Side-chain changes in a nanobody against a bacterial Ig-like domain

An exposed leucine, lying on a strand between a proline and a glutamate, marks this site on the target, a bacterial Ig-like domain-containing protein from Chloroflexota. All structures and outcomes here are computed predictions, and none is a measurement.

Target sequence: MPTATVTPVPTATPTPEPTPTSTPRSVTFNLALDFEGIGDESVVRSDTVLLRGRTTPDAIVSVNGVIIPVQADGTFELTLALDPGPNLIEIVASDLDGNSVSSSLAIISIPEDSP

Starting nanobody: EVQLVESGGGLVQAGESLRLSCAASGSLSSSAITGWYRQPPGKQREGVAAITSSGRTVYAESVKGRFAISKANAKNTVYLQMNSLRPEDTAVYYCKVQDLGRNYWGQGTQVTVSS

Numbering is sequential along each chain, and residues are the nanobody's unless marked as the target's. That leucine, target Leu88, initially meets Ile33 of the CDR1 loop and Ala50, Thr52, Arg56 and Val58 of CDR2. Each trial alters the reference, the best design so far, and is compared with it. Changes carry forward only when the reference is replaced.

1. What does Thr34Ser/Gly101Asp do? It is predicted to weaken binding. Thr34 in CDR1 has no stable contact with the target, and Gly101 in CDR3 only grazes target Asn64 and Val66. The variant cannot be placed reliably, so its contacts offer no explanation.

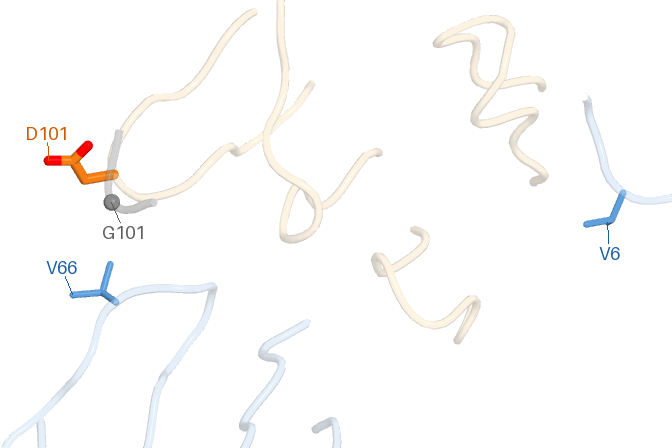
Gly101Asp is shown with the old residue in gray, the new in orange, and target Val6 and Val66 in blue. In every panel, a dashed line is a polar contact in that particular model; the description keeps to bonds found in a majority of the models.

2. How does Tyr59Phe/Gly101Lys fare? Predicted binding is much weaker. Tyr59 in CDR2 only brushes target Pro86, and the new pose is uncertain. Both charges at position 101 have now accompanied losses, perhaps because glycine's size or flexibility matters, though neither is tested alone.

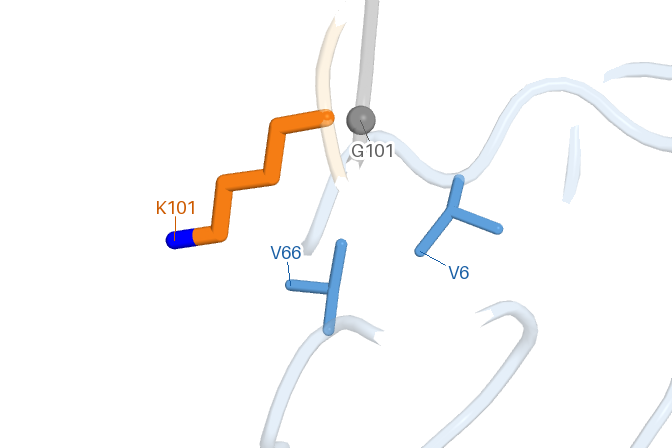
Gly101Lys is laid onto the reference pose near target Val6 and Val66.

3. What follows from Arg56Leu/Gln98Glu/Asn103Asp? The set is predicted to weaken binding greatly. No dependable pose emerges, but leucine cannot reproduce Arg56's salt bridge to target Asp40 or its hydrogen bonds to target Ser104. Gln98 and Asn103, hydrogen-bonded to target Ala4 and Thr5, also become negative, which may suit this acidic protein poorly.

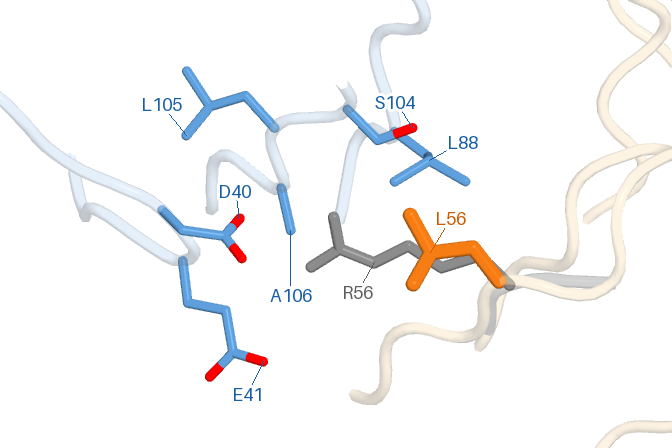
Arg56Leu appears with target Asp40, Glu41, Leu88 and Ser104.

4. What about Thr52Asn/Tyr59Glu/Gln98Glu? This combination is predicted to strengthen binding and becomes the reference. Asn52 rests against target Leu88 as threonine did, and position 59 still skims target Pro86. Glu98 trades a hydrogen bond to the backbone of target Ala4 for a light touch on target Asn64. These contacts do not explain the gain.

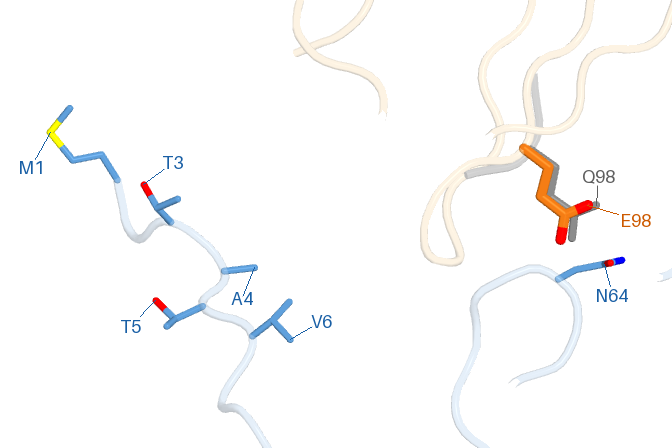
Gln98Glu is drawn with target Ala4, Thr5 and Asn64.

5. What happens with Ile33Val/Asn52Tyr? Modelled binding weakens sharply. In the reference, Ile33 lies against target Asn64 and Asn52 against target Leu88, while the variant has no trustworthy pose. A tyrosine ring may be too bulky here, but this trial cannot separate the changes.

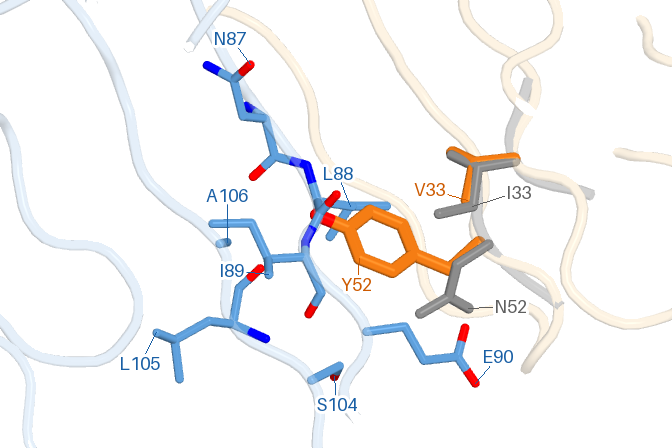
Ile33Val/Asn52Tyr is overlaid on the reference pose beside target Leu88, Glu90 and Ser104.

6. And Ile33Val/Ser53Asp? The pair is predicted to strengthen binding, and both changes carry forward. Position 33 moves from target Asn64 to target Leu88 and Glu90, while Ser31 settles against that asparagine. Position 53 loses its hydrogen bond to target Glu90 as Asn52 gains one, and Arg56 loses one to target Ser104. The smaller valine may let the loops seat better, and its presence here points to tyrosine as the problem in trial 5.

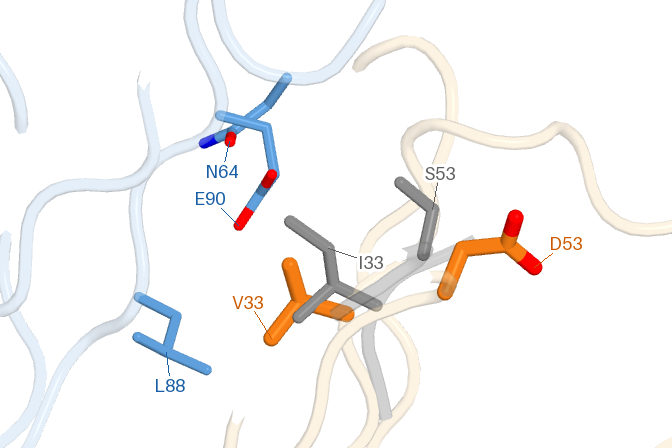
Ile33Val/Ser53Asp is shown with target Asn64, Leu88 and Glu90.

7. Where does Ser31Gly/Arg56Lys/Leu100Ala lead? It leads to far weaker predicted binding. Lys56 keeps the salt bridge to target Asp40 but lacks arginine's hydrogen bond to the backbone of target Ser104. Gly31 scarcely reaches target Asn64, and Ala100 loses both the backbone bond to that residue and the packing against target Gly65. These losses may add up.

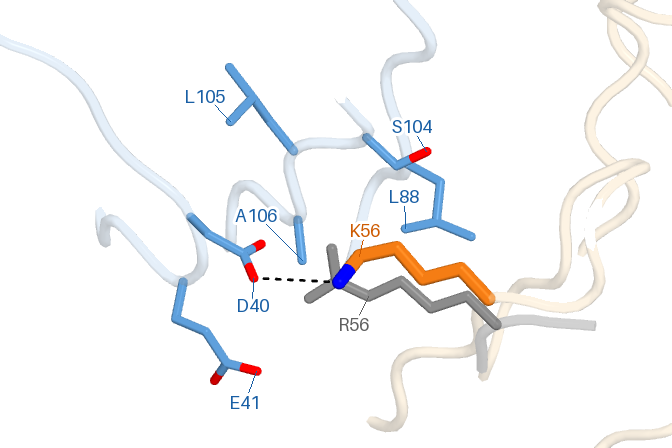
Arg56Lys is pictured with target Asp40, Glu41, Leu88 and Ser104.

8. What is the effect of Val33Leu/Glu59Tyr/Asp99Met? Binding is predicted to weaken. Leu33 keeps target Leu88 but exchanges target Glu90 for Asn64, while Ser31 loses its packing and Asn52 its hydrogen bond to target Ser104. Positions 59 and 99 make little contact before or after, so the longer leucine is a plausible, unproven cause.

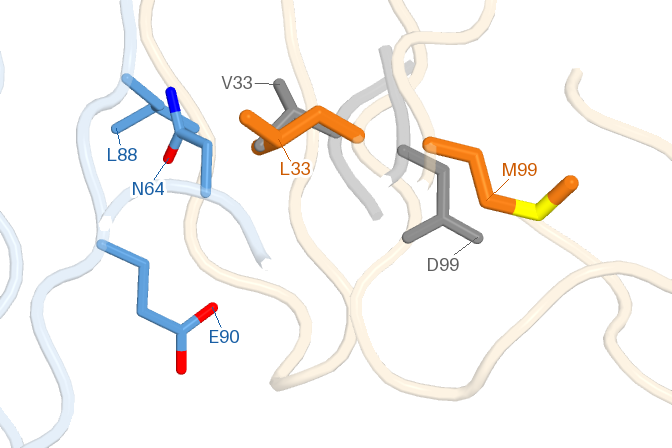
Val33Leu and Asp99Met appear with target Asn64, Leu88 and Glu90.

9. How does Ser31Gly/Ile51Val/Val58Gly compare? It is predicted to weaken binding severely. In the reference, Val58 covers target Pro86 and Leu88, Ser31 meets target Asn64, and Ile51 hardly contacts anything. The variant's pose is unresolved, but glycine at 58 would strip away nonpolar packing and could loosen the backbone.

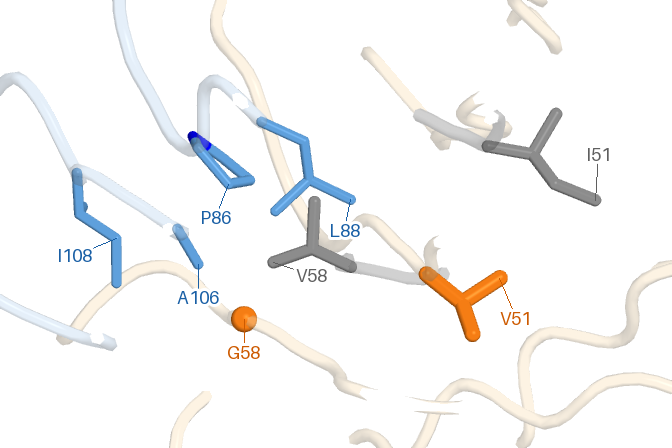
Val58Gly and Ile51Val are drawn with target Pro86, Leu88, Ala106 and Ile108.

10. What comes of Glu98Met/Leu100Met? Predicted binding strengthens, making this the reference. Met98 packs against target Asn64, to which Glu98 had come to form a hydrogen bond. Met100 preserves leucine's backbone bond to target Asn64 and its contact with target Gly65. Flexible, neutral side chains may fit this loop well, and shedding a negative charge may help, but neither change is isolated.

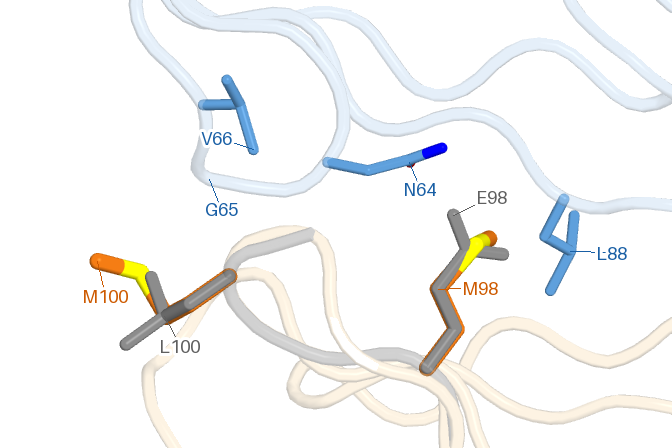
Glu98Met/Leu100Met is shown beside target Asn64, Gly65 and Val66.

11. What does Ser31Trp/Asp99Trp bring? It brings a large drop in predicted binding. Ser31 had rested on target Asn64 and Asp99 had grazed it, yet neither tryptophan finds a lasting partner. The nanobody shifts and Met100 loses its hold on target Asn64 and Gly65, suggesting that the rings are hard to accommodate.

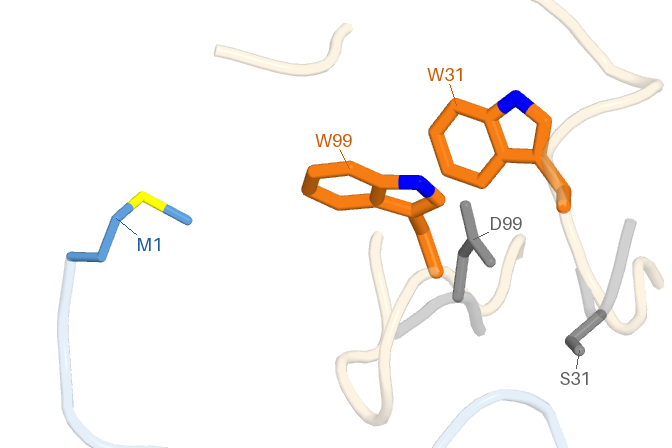
Ser31Trp/Asp99Trp appears with target Met1, the old binder laid onto the new pose.

12. How about Ser31Leu/Arg56Tyr? These changes are predicted to weaken binding markedly. Tyr56 hydrogen-bonds to target Asp40 and still covers target Leu88, but a neutral ring cannot replace arginine's salt bridges to target Asp40 and Glu41. Position 31 switches from target Asn64 to Val92, and Gly101 takes over Met100's backbone bond. The lost charge probably contributes.

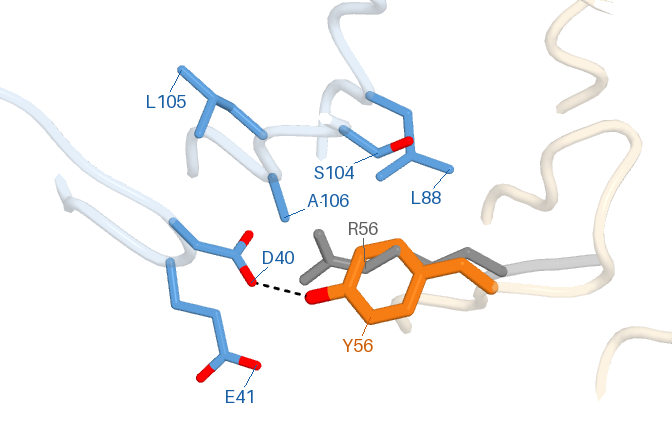
Arg56Tyr is drawn among target Asp40, Glu41, Leu88 and Ser104.

13. What results from Ile51Lys/Asp99Glu? Computed binding is much weaker. Position 51 only brushes target Leu88 either way, and Glu99 loses a faint contact with target Asn64. The pose moves, however, undoing the packing of Ser31 and Val33. Position 51 usually faces a nanobody's core, so lysine might disturb the loops from within.

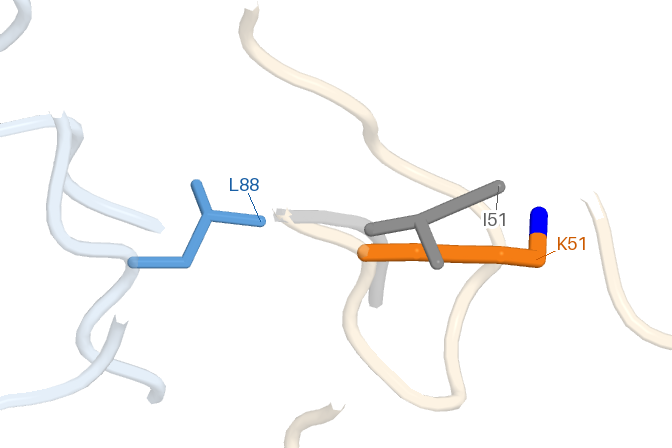
Ile51Lys is shown with target Leu88.

14. How does Asn52Lys/Arg56Lys/Asp99Thr turn out? Binding is expected to weaken greatly. In the reference, Asn52 hydrogen-bonds to target Glu90 and Ser104, Arg56 pairs with target Asp40 and Glu41, and Asp99 is peripheral. With no reliable new pose, a tentative reading is that positive charge cannot substitute for hydrogen-bond geometry.

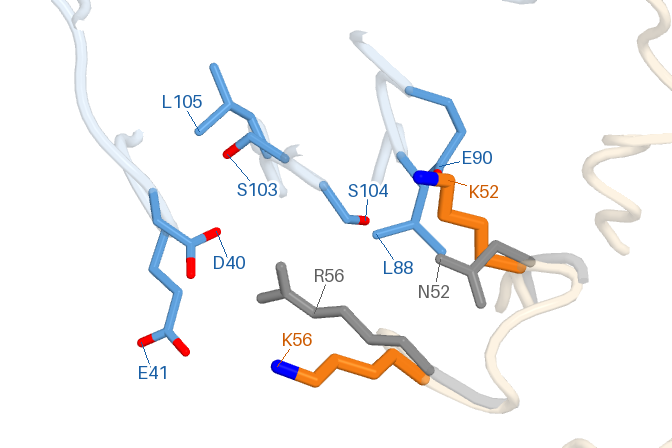
Asn52Lys and Arg56Lys are laid onto the reference pose near target Asp40, Glu41, Glu90 and Ser104.

15. What does Ser31Ile/Val33Arg do? It is predicted to weaken binding substantially. Arg33 leaves valine's place on target Leu88 and Glu90 for target Asn64, which Ile31 no longer contacts. In the shifted pose, Asn52 loses its hydrogen bonds and Asp53 approaches target Glu90, where the like charges probably repel.

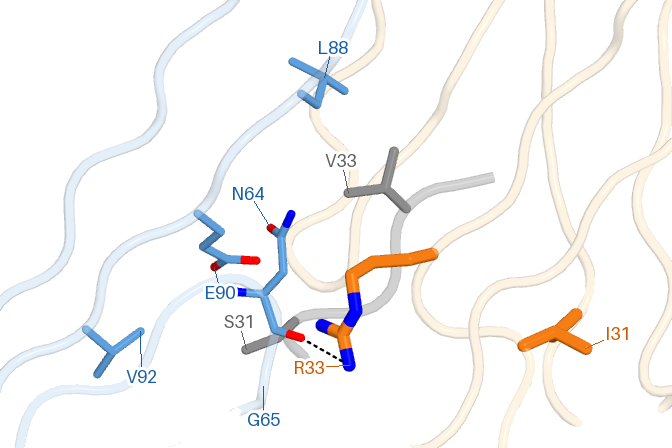
Ser31Ile/Val33Arg is pictured with target Asn64, Leu88 and Glu90.

16. And Val33Asn/Met100Leu? Predicted binding falls steeply. Asn33 replaces valine's packing with hydrogen bonds to target Asn64 and the backbone of target Leu88. Leu100 still meets target Gly65 but lacks the backbone bond to target Asn64. Since leucine made that bond in an earlier reference, suspicion falls more on the polar residue at 33.

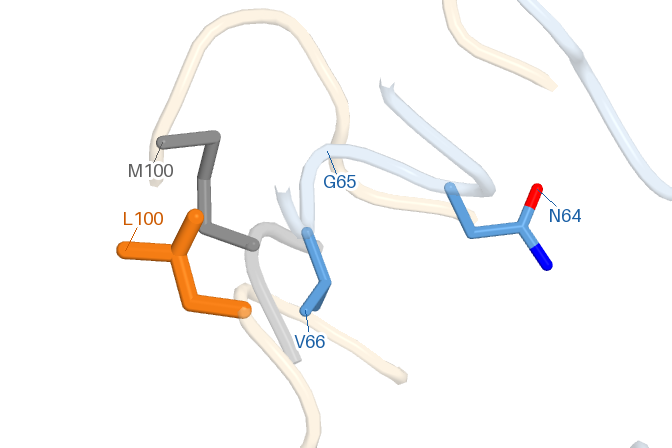
Met100Leu appears beside target Asn64, Gly65 and Val66.

17. What happens with Ser31Asn/Asn52Ala/Val58Ile? The set is predicted to weaken binding considerably. Asn31 keeps contact with target Asn64 and adds target Gly65, while Ile58 covers target Pro86 and Leu88 as valine did. Ala52 touches target Glu90 but cannot form asparagine's hydrogen bonds, a likely cost even though Ser54 now bonds to that glutamate.

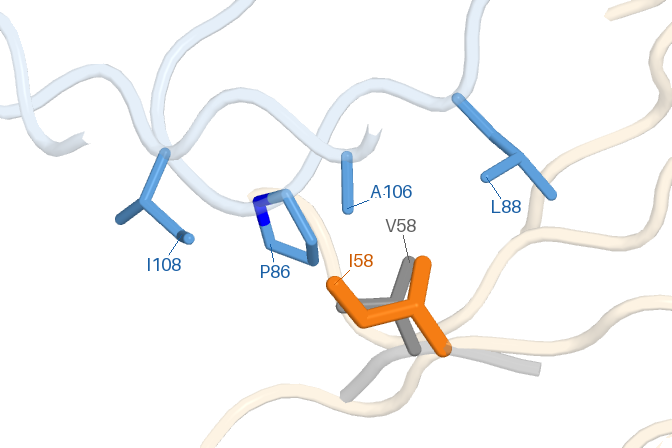
Val58Ile is shown with target Pro86, Leu88, Ala106 and Ile108.

The best design comes from trial 10. It carries Ile33Val/Thr52Asn/Ser53Asp/Tyr59Glu/Gln98Met/Leu100Met and is predicted to bind far more strongly than the start, with a confidently modelled interface.

Final sequence: EVQLVESGGGLVQAGESLRLSCAASGSLSSSAVTGWYRQPPGKQREGVAAINDSGRTVEAESVKGRFAISKANAKNTVYLQMNSLRPEDTAVYYCKVMDMGRNYWGQGTQVTVSS

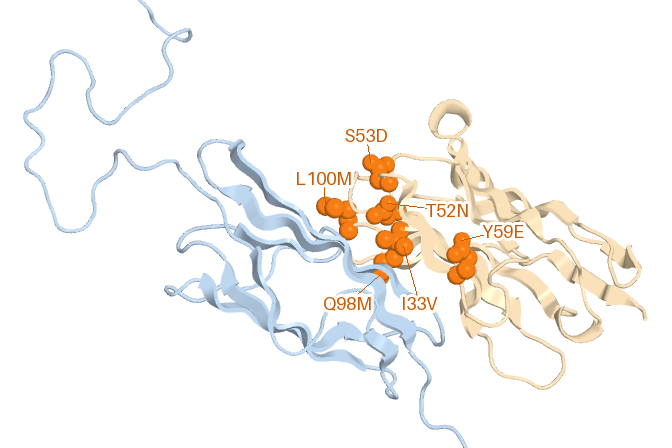
The final complex has the target in pale blue, the nanobody in pale orange, and side chains that differ from the start as orange spheres.

What does this target want from a binder? The predictions favor compact nonpolar side chains, Val33, Ala50 and Val58, around target Leu88. Beside them, they favor Asn52 for hydrogen bonds to target Glu90 and Ser104, and Arg56 for salt bridges to target Asp40 and Glu41. The target's Asn64–Gly65 loop suits a small Ser31 and flexible Met98 and Met100. The framework adds contacts that no trial varies: Tyr37 and Lys96 with target Asp83, and Gly47 with the backbone of target Pro84.

The predictions disfavor replacing Arg56 or Asn52, adding bulk at 31, putting longer or polar residues at 33, trimming 58 or 100, and placing charge at 51 or 101. Because every trial combines changes, each of these preferences remains an inference.